# Predicted effects of mutations in a minibinder against a Lachnospiraceae prolyl isomerase

## The target and its site

The target is a peptidyl-prolyl cis-trans isomerase from Lachnospiraceae, or possibly one domain of it. Enzymes of this class speed the cis-trans isomerization of peptide bonds that precede proline. The binder is a 69-residue minibinder. All structures and binding effects described here are computed; nothing has been measured.

Target sequence: MNQKPIIEITVNENAVIHFELWPEITPIACASVMRLAEKRIFDGRAIERLEPGFVLQPLFFDGVDPQIDIMIKPEFKTNPENAKITFHRGIVAMAGDPENSSGSQYYITLAASERLNGNFTVIGKVIDGWDEIERLEHVEVEEAIEPQSGFVYHRPVKTEMITKVRLIK

Starting binder sequence: MEAYEEFLENKDSMTLVERFDAVLDVREELYELGATSEELAKFVYSFMDVKDVENLYEEIMERIKENNQ

Predicted structure:
Amino acid sequence: MNQKPIIEITVNENAVIHFELWPEITPIACASVMRLAEKRIFDGRAIERLEPGFVLQPLFFDGVDPQIDIMIKPEFKTNPENAKITFHRGIVAMAGDPENSSGSQYYITLAASERLNGNFTVIGKVIDGWDEIERLEHVEVEEAIEPQSGFVYHRPVKTEMITKVRLIK
Amino acid sequence: MEAYEEFLENKDSMTLVERFDAVLDVREELYELGATSEELAKFVYSFMDVKDVENLYEEIMERIKENNQ
């Protein structure tokens, strides 16, 4: 009887990635992502961080934008079903630190990553669009420095746009 | 104030997810009224307990009122 919500991400003109959400084990972060998608908050944003062999993180900078600056208690700390999920390629999870989980900054793993296990809130997994994920992982990236923290990250050299994010089911 | 009034009317009958959504609506109103980023983050965190939401809302509004004097 459980129907899993599905998010469709359109990259550039018409390439799509689908991921399913697991609100039964991660109700708050999933609600946040679905709300932001319905409000079109994710639309028209360049992919800000891309780490080949690690993660694809479309929304990396939140600054003081109140629409995306949402912090919630990490659900992996309050729900064992979330905490036990192993991070293999195609897991969708929320960025954060040990005390805070973002309600907006989702990422998709590009490889198994043992150091993520039990340390980030999982919201679901990729179910379609693997050719586009493969393409994105192989685009040229450049090293950049986040100006406020000094954090070294990578980003696409040529802009890759998340043109639409939609809750389709 | 419309989102907060609606929160108060429904606070005893909301599921946790519904309360989170309501708190985010109130957050948008608090931002427009001049709440700081720190106050907004703490306010969203409070959604787990209705009394915490009410107490923080009142604290934030009291500070905003004092700053507008």

The site combines a helical face of the target, P27 to K39, with loops at G63 to P74 and at E99 and N100. It offers greasy surface (I28, I70, I72), positive charge (R35, K39) and exposed backbone. In the starting model, binder helix 2 covers the helical face and reaches P66, while Y45 on binder helix 3 sits against the loops.

Each mutant is built on the incumbent, the best design so far, and replaces it only if it is predicted to bind better.

## Binder helix 2 beside P66

Y31M in the binder: predicted to strengthen binding to the target, so the mutant becomes the incumbent. Position 31 is on helix 2, where Y31 packs against target P66. M31 keeps that contact, so the contacts alone do not explain the gain. A flexible, nonpolar chain may simply suit this proline better than a bulky ring.

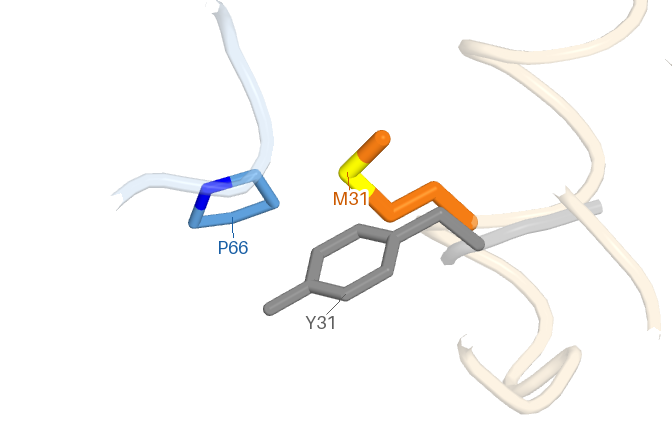
Close-up of Y31M beside target P66, with the old side chain gray, the new one orange and the target blue. The close-ups each come from a single predicted structure, whose polar contacts are dashed; the text follows the consensus of the predictions, so the two can differ.

If you make M31Q in this binder, predicted binding to the target goes down by a large margin, and the incumbent stays. Q31 has no lasting contact with the target, and the whole pose shifts. Binder D21 loses its backbone H-bond to R35, L24 its packing on I70, and R27 its H-bond to the backbone of D69. A likely reason is that a polar amide is a poor replacement for a nonpolar chain against proline.

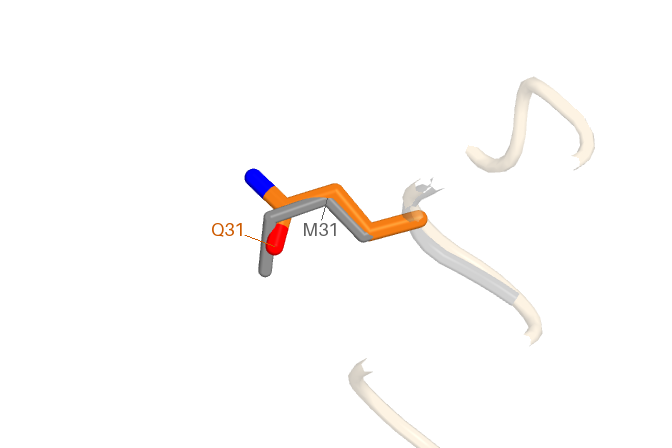
Close-up of M31Q, with the incumbent laid onto the mutant's pose and no target residue close enough to be drawn.

## The R35 charges and the M71–K73 loop

As a result of the paired mutations D25N and Y45H, predicted affinity decreases sharply, and the incumbent is kept. In the incumbent, D25 on helix 2 forms a salt bridge with target R35. Y45 packs on M71, I72 and K73, and H-bonds to N100 and to the backbone of I72 and E99. The mutant has no reliable modeled pose. N25 gives up a negative charge and H45 is a smaller, more polar ring; either could be at fault.

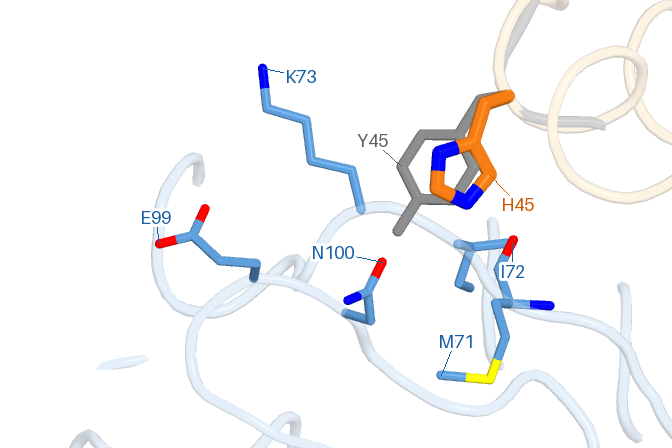
Close-up of Y45H laid onto the incumbent's pose, near target M71, I72, K73, E99 and N100.

What is modeled in this case is E28D, and it appears to impair binding to the target severely; the incumbent stands. E28, on helix 2, forms salt bridges with both R35 and K39. D28 keeps the one with R35 but loses K39, and the backbone H-bond from binder D21 to R35 also goes. The charge is unchanged, so the shorter side chain is the likely problem.

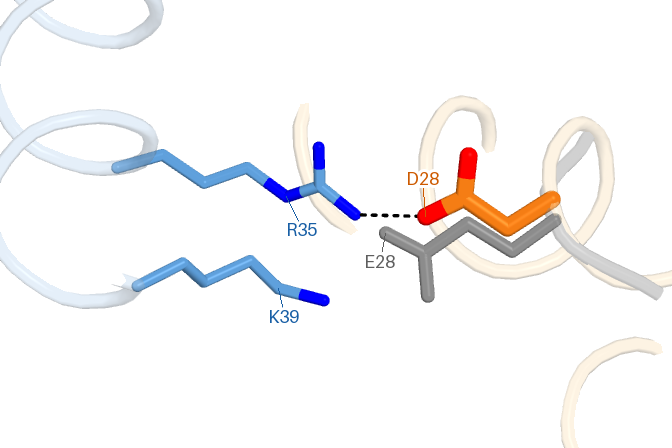
Close-up of E28D near target R35 and K39.

D21N with L24R in the binder: predicted to weaken binding to the target greatly, leaving the incumbent in place. D21 H-bonds to R35 through its backbone, while L24 packs on R35 and I70. No trustworthy pose emerges for the mutant. Placing a positive R24 beside the positive R35 is a plausible cause, but the pair does not separate the two changes.

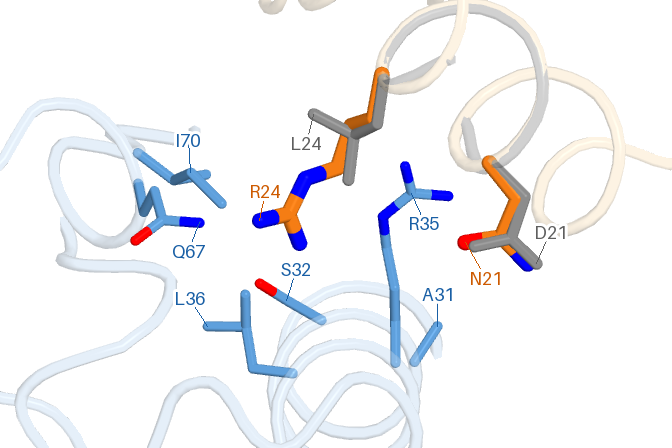
Close-up of D21N and L24R laid onto the incumbent's pose, near target A31, S32, R35, L36, Q67 and I70.

## The P27–S32 surface and the neighboring loops

If you make V17Y and V44I in this binder, predicted binding to the target goes down steeply, so neither is carried forward. V17, on helix 2, packs on target P27; V44, on helix 3, only grazes I70, M71 and I72. The model cannot place the mutant with confidence. Both new side chains are larger, which may crowd a close fit, but which one matters is unresolved.

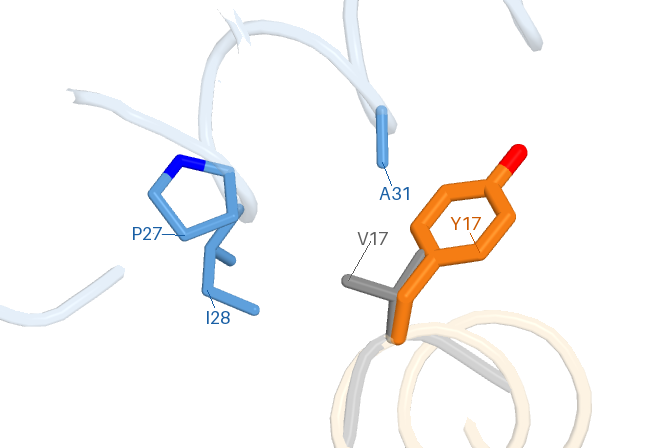
Close-up of V17Y laid onto the incumbent's pose, near target P27, I28 and A31.

As a result of F20L and Y45M together, predicted affinity decreases by a wide margin, and the incumbent remains. F20, on helix 2, packs on I28, A31, S32 and I72 of the target; Y45 has the loop contacts described above. The mutant's pose is unreliable. Both changes remove an aromatic ring, and M45 also lacks the hydroxyl, so lost packing and lost H-bonding are both possible reasons.

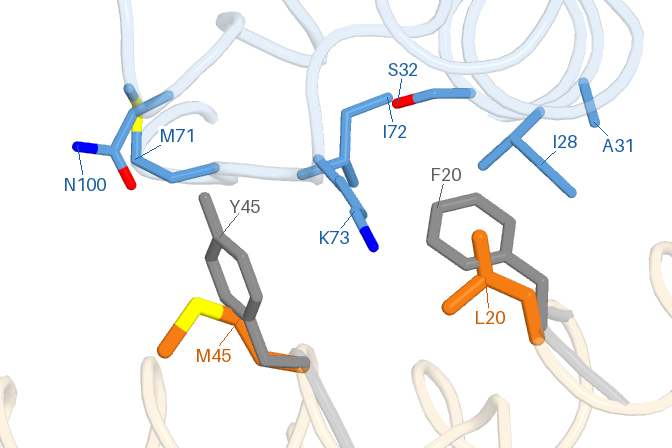
Close-up of F20L and Y45M laid onto the incumbent's pose, near target I28, A31, S32, M71, I72, K73 and N100.

What is modeled next is E28K with Y45F, and the pair appears to impair binding to the target badly; the incumbent is unchanged. E28 bridges to R35 and K39, and Y45 both packs and H-bonds at the loops. The modeled placement of the mutant cannot be trusted. K28 would set positive charge against positive charge, and F45 keeps a ring but has no hydroxyl. Their shares of the loss are unknown.

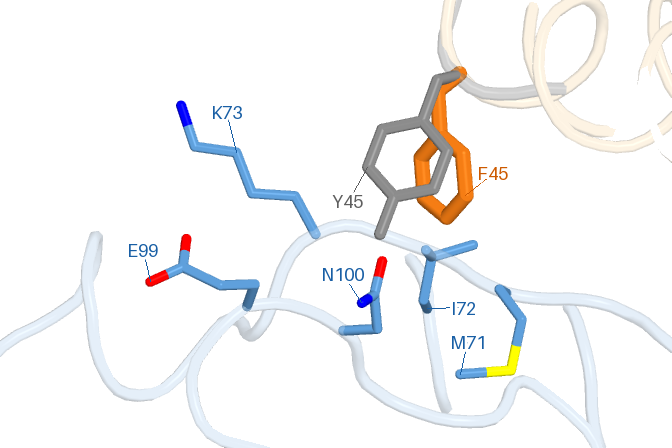
Close-up of Y45F laid onto the incumbent's pose, near target M71, I72, K73, E99 and N100.

V17L with R27F in the binder: predicted to weaken binding to the target strongly, so the incumbent holds its place. V17 packs on P27, and the side chain of R27 H-bonds to the backbone of target P66 and D69. The mutant yields no dependable pose. F27 cannot make those side-chain H-bonds, a reasonable explanation, although V17L may contribute.

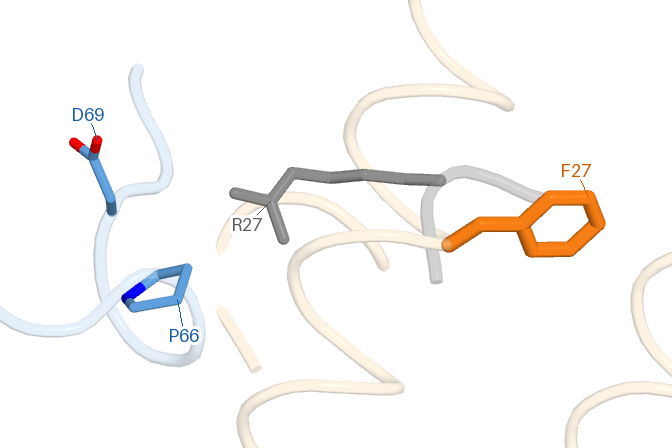
Close-up of R27F laid onto the incumbent's pose, near target P66 and D69.

## From I28 to R35, and back to the loops

If you make L16Q and D21N in this binder, predicted binding to the target goes up, and the mutant becomes the incumbent. Both positions are on helix 2. L16 packs on I28, whereas Q16 only brushes it; N21 retains the backbone H-bond to R35 that D21 makes. These contacts do not account for the gain, and the pair leaves open which mutation brings it.

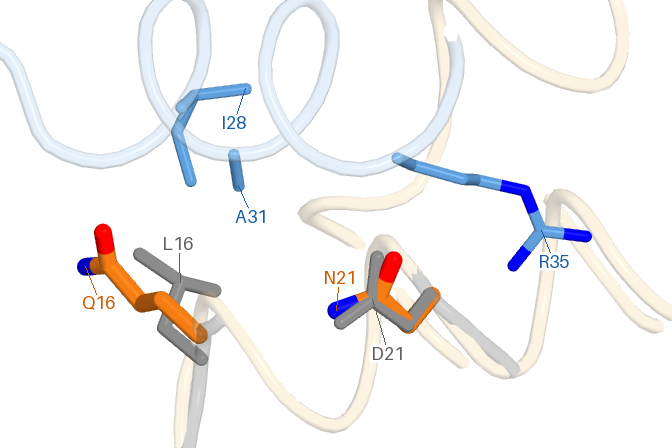
Close-up of L16Q and D21N near target I28, A31 and R35.

As a result of Y45M alone, predicted affinity decreases heavily, and the mutation is not kept. In this incumbent, Y45 packs on M71, I72 and K73 and H-bonds to the backbone of E99. With M45, the model finds no pose it can support. This mutant isolates the position: methionine offers nonpolar bulk but neither ring nor hydroxyl, and that appears not to be enough here.

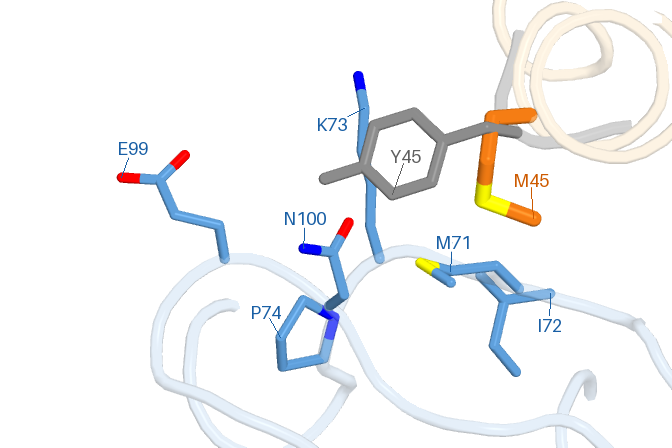
Close-up of Y45M laid onto the incumbent's pose, near target M71, I72, K73, P74, E99 and N100.

What is modeled here is Q16M with E28D, and it appears to impair binding to the target; the incumbent stays. M16 packs on P27 and I28, and D28 holds both salt bridges, to R35 and K39. Elsewhere, L24 gains a backbone H-bond to R35 and M31 packs on Q67, while N21 loses its backbone H-bond to R35 and L24 its packing on I70. The contacts offer no clear reason for the loss.

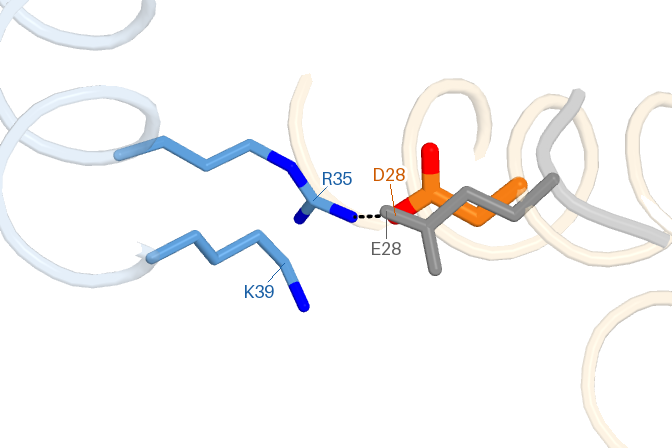
Close-up of E28D near target R35 and K39.

## Charge at position 28 and the D69–M71 loop

E28Q with F47L in the binder: predicted to weaken binding to the target, so the incumbent is retained. Q28 merely touches R35 and Q67 in place of two salt bridges. F47, in a binder loop, packs on I28, but L47 makes no lasting contact. M31 gains packing on Q67 and L24 loses I70. Loss of charge at 28 is a likely factor; the smaller L47 may be another.

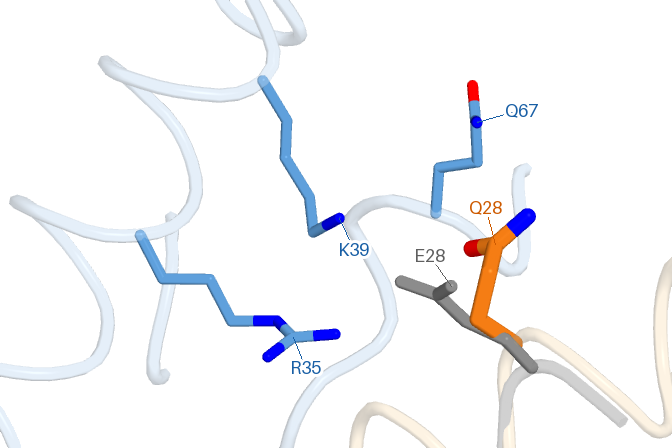
Close-up of E28Q near target R35, K39 and Q67.

If you make E28L and V44R in this binder, predicted binding to the target goes down far, and the incumbent stays. R44 gains a good deal: a salt bridge with D69, packing on D69 and M71, and a backbone H-bond with M71. L28, however, packs on K39 without either salt bridge. N21 loses its backbone H-bond to R35, and Y45 its packing on I72 and K73. The lost negative charge at 28 may outweigh the new contacts.

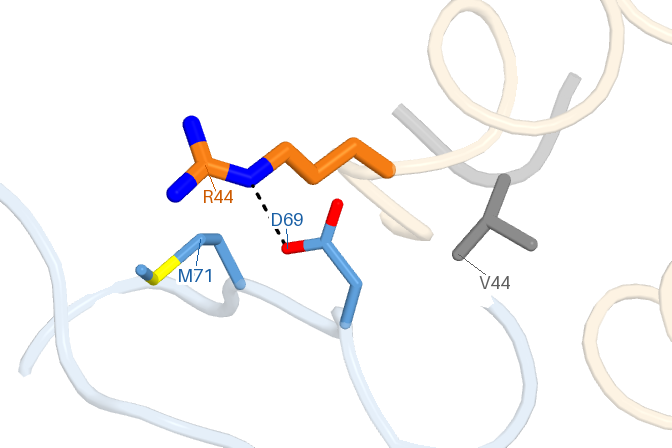
Close-up of V44R near target D69 and M71, with the incumbent laid onto the mutant's pose.

As a result of R19L and L24M, predicted affinity increases, and this mutant is the new incumbent. Position 19, on helix 2, has no lasting target contact before or after. M24 keeps its packing on R35 but leaves I70. N21 gains a side-chain H-bond to R35, E28 packs on K39 and M31 on Q67, while V17 loses P27 and F20 loses I72. The added contacts around R35 and K39 may help, but neither mutation can be credited alone.

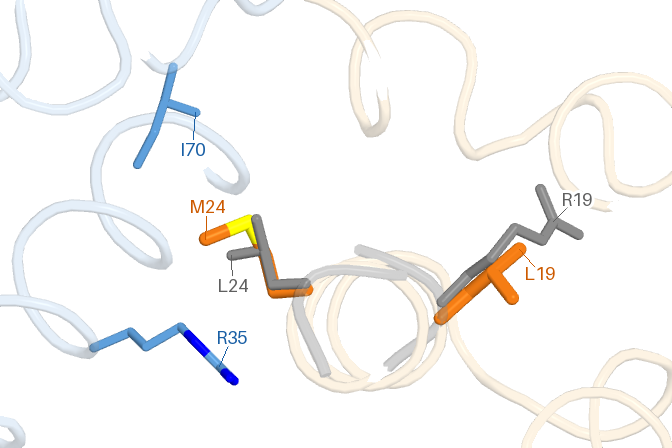
Close-up of R19L and L24M near target R35 and I70.

## Binder helix 3 and the P66–Q67 side

What is modeled now is M31L with K42P, and it appears to impair binding to the target severely; the incumbent is kept. L31 still packs on P66 but not Q67. K42, on helix 3, packs on M71 and H-bonds to N100; P42 does neither. The backbone H-bond between binder A41 and M71 disappears, as do S37 packing on V64 and Y45 packing on I72. Proline commonly disturbs helices, a likely cause, though M31L is not cleared.

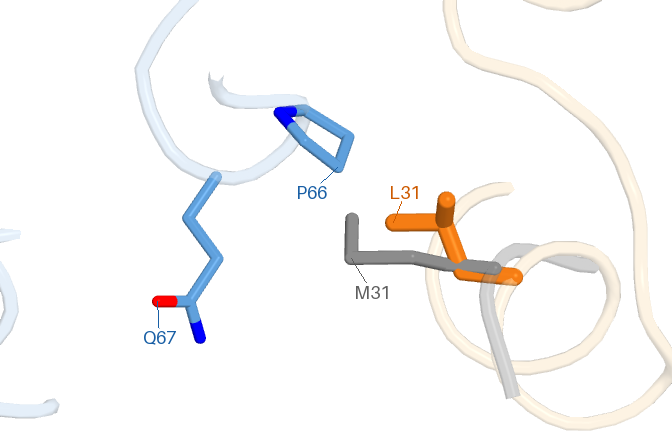
Close-up of M31L near target P66 and Q67.

V44A in the binder: predicted to weaken binding to the target greatly, so V44 remains. V44 lightly touches I70, M71 and I72; A44 reaches only M71. The larger change is at binder S37, which loses its packing on V64 and P66 and its H-bond to D69. The smaller side chain may leave helix 3 less well seated.

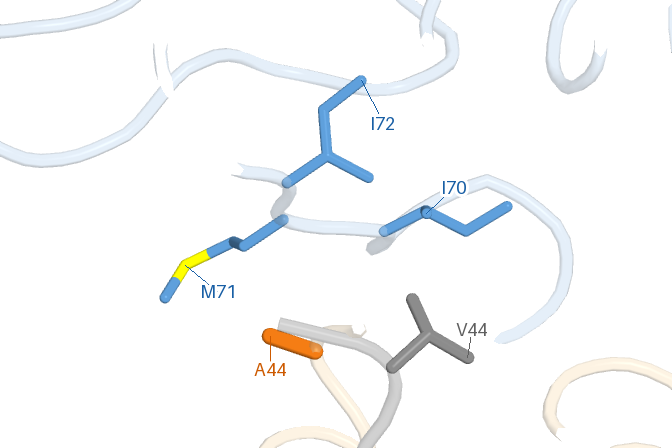
Close-up of V44A near target I70, M71 and I72.

If you make E28Q in this binder, predicted binding to the target goes down, and E28 is retained. Here the mutation stands alone. Q28 loses the salt bridges with R35 and K39 and only brushes Q67. N21 also loses its side-chain H-bond to R35, and S37 its packing on V64 and P66. The simplest inference is that a neutral amide cannot replace a negative charge facing two positive ones.

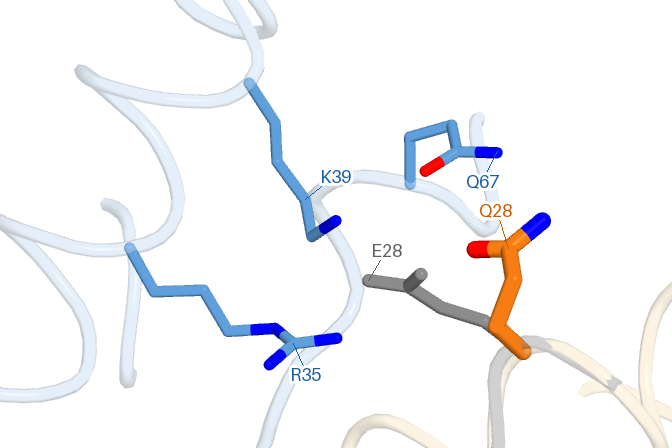
Close-up of E28Q near target R35, K39 and Q67.

## The best design

The best design is the incumbent formed by R19L and L24M, which also carries Y31M, L16Q and D21N. It is predicted to bind far better than the starting binder, with a confident modeled interface.

Final binder sequence: MEAYEEFLENKDSMTQVELFNAVMDVREELMELGATSEELAKFVYSFMDVKDVENLYEEIMERIKENNQ

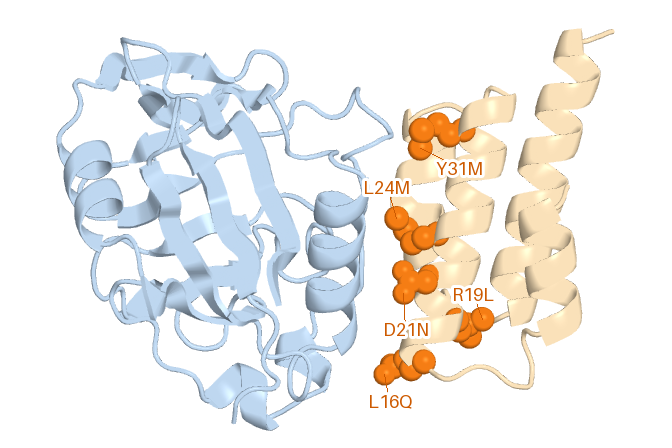
The whole final complex, target pale blue and binder pale orange, with side chains that differ from the start shown as orange spheres.

## What this target wants from a binder

The predictions favor negative charge facing R35 and K39. Position 28 is the best tested: glutamate outperforms aspartate and glutamine as single mutations, and the pairs containing lysine or leucine also fare worse. D25 probably serves the same purpose, but its only mutation came with a change at Y45. Position 24 favors a nonpolar chain; arginine there is suspect, especially since D21N, its partner, is later accepted in another pair.

At the loops, the predictions favor tyrosine at position 45. Methionine fails there on its own, and histidine and phenylalanine fail in pairs, consistent with a need for both ring and hydroxyl. V44 should stay: alanine alone is costly, and isoleucine and arginine do no better in pairs. K42 and R27 are worth keeping for their polar contacts, though neither was tested alone.

Beside P66, position 31 favors methionine over tyrosine and clearly over glutamine; leucine is unresolved because it came with K42P. F20, V17 and F47 supply nonpolar contact in some or all of the models, but their mutations always came in pairs, so their individual worth is uncertain. Position 16 tolerates glutamine despite its weaker contact in the model where it first appears.

The main things to avoid are neutral or positive side chains at 28, loss of the tyrosine at 45, a polar amide at 31, and, more tentatively, proline within helix 3.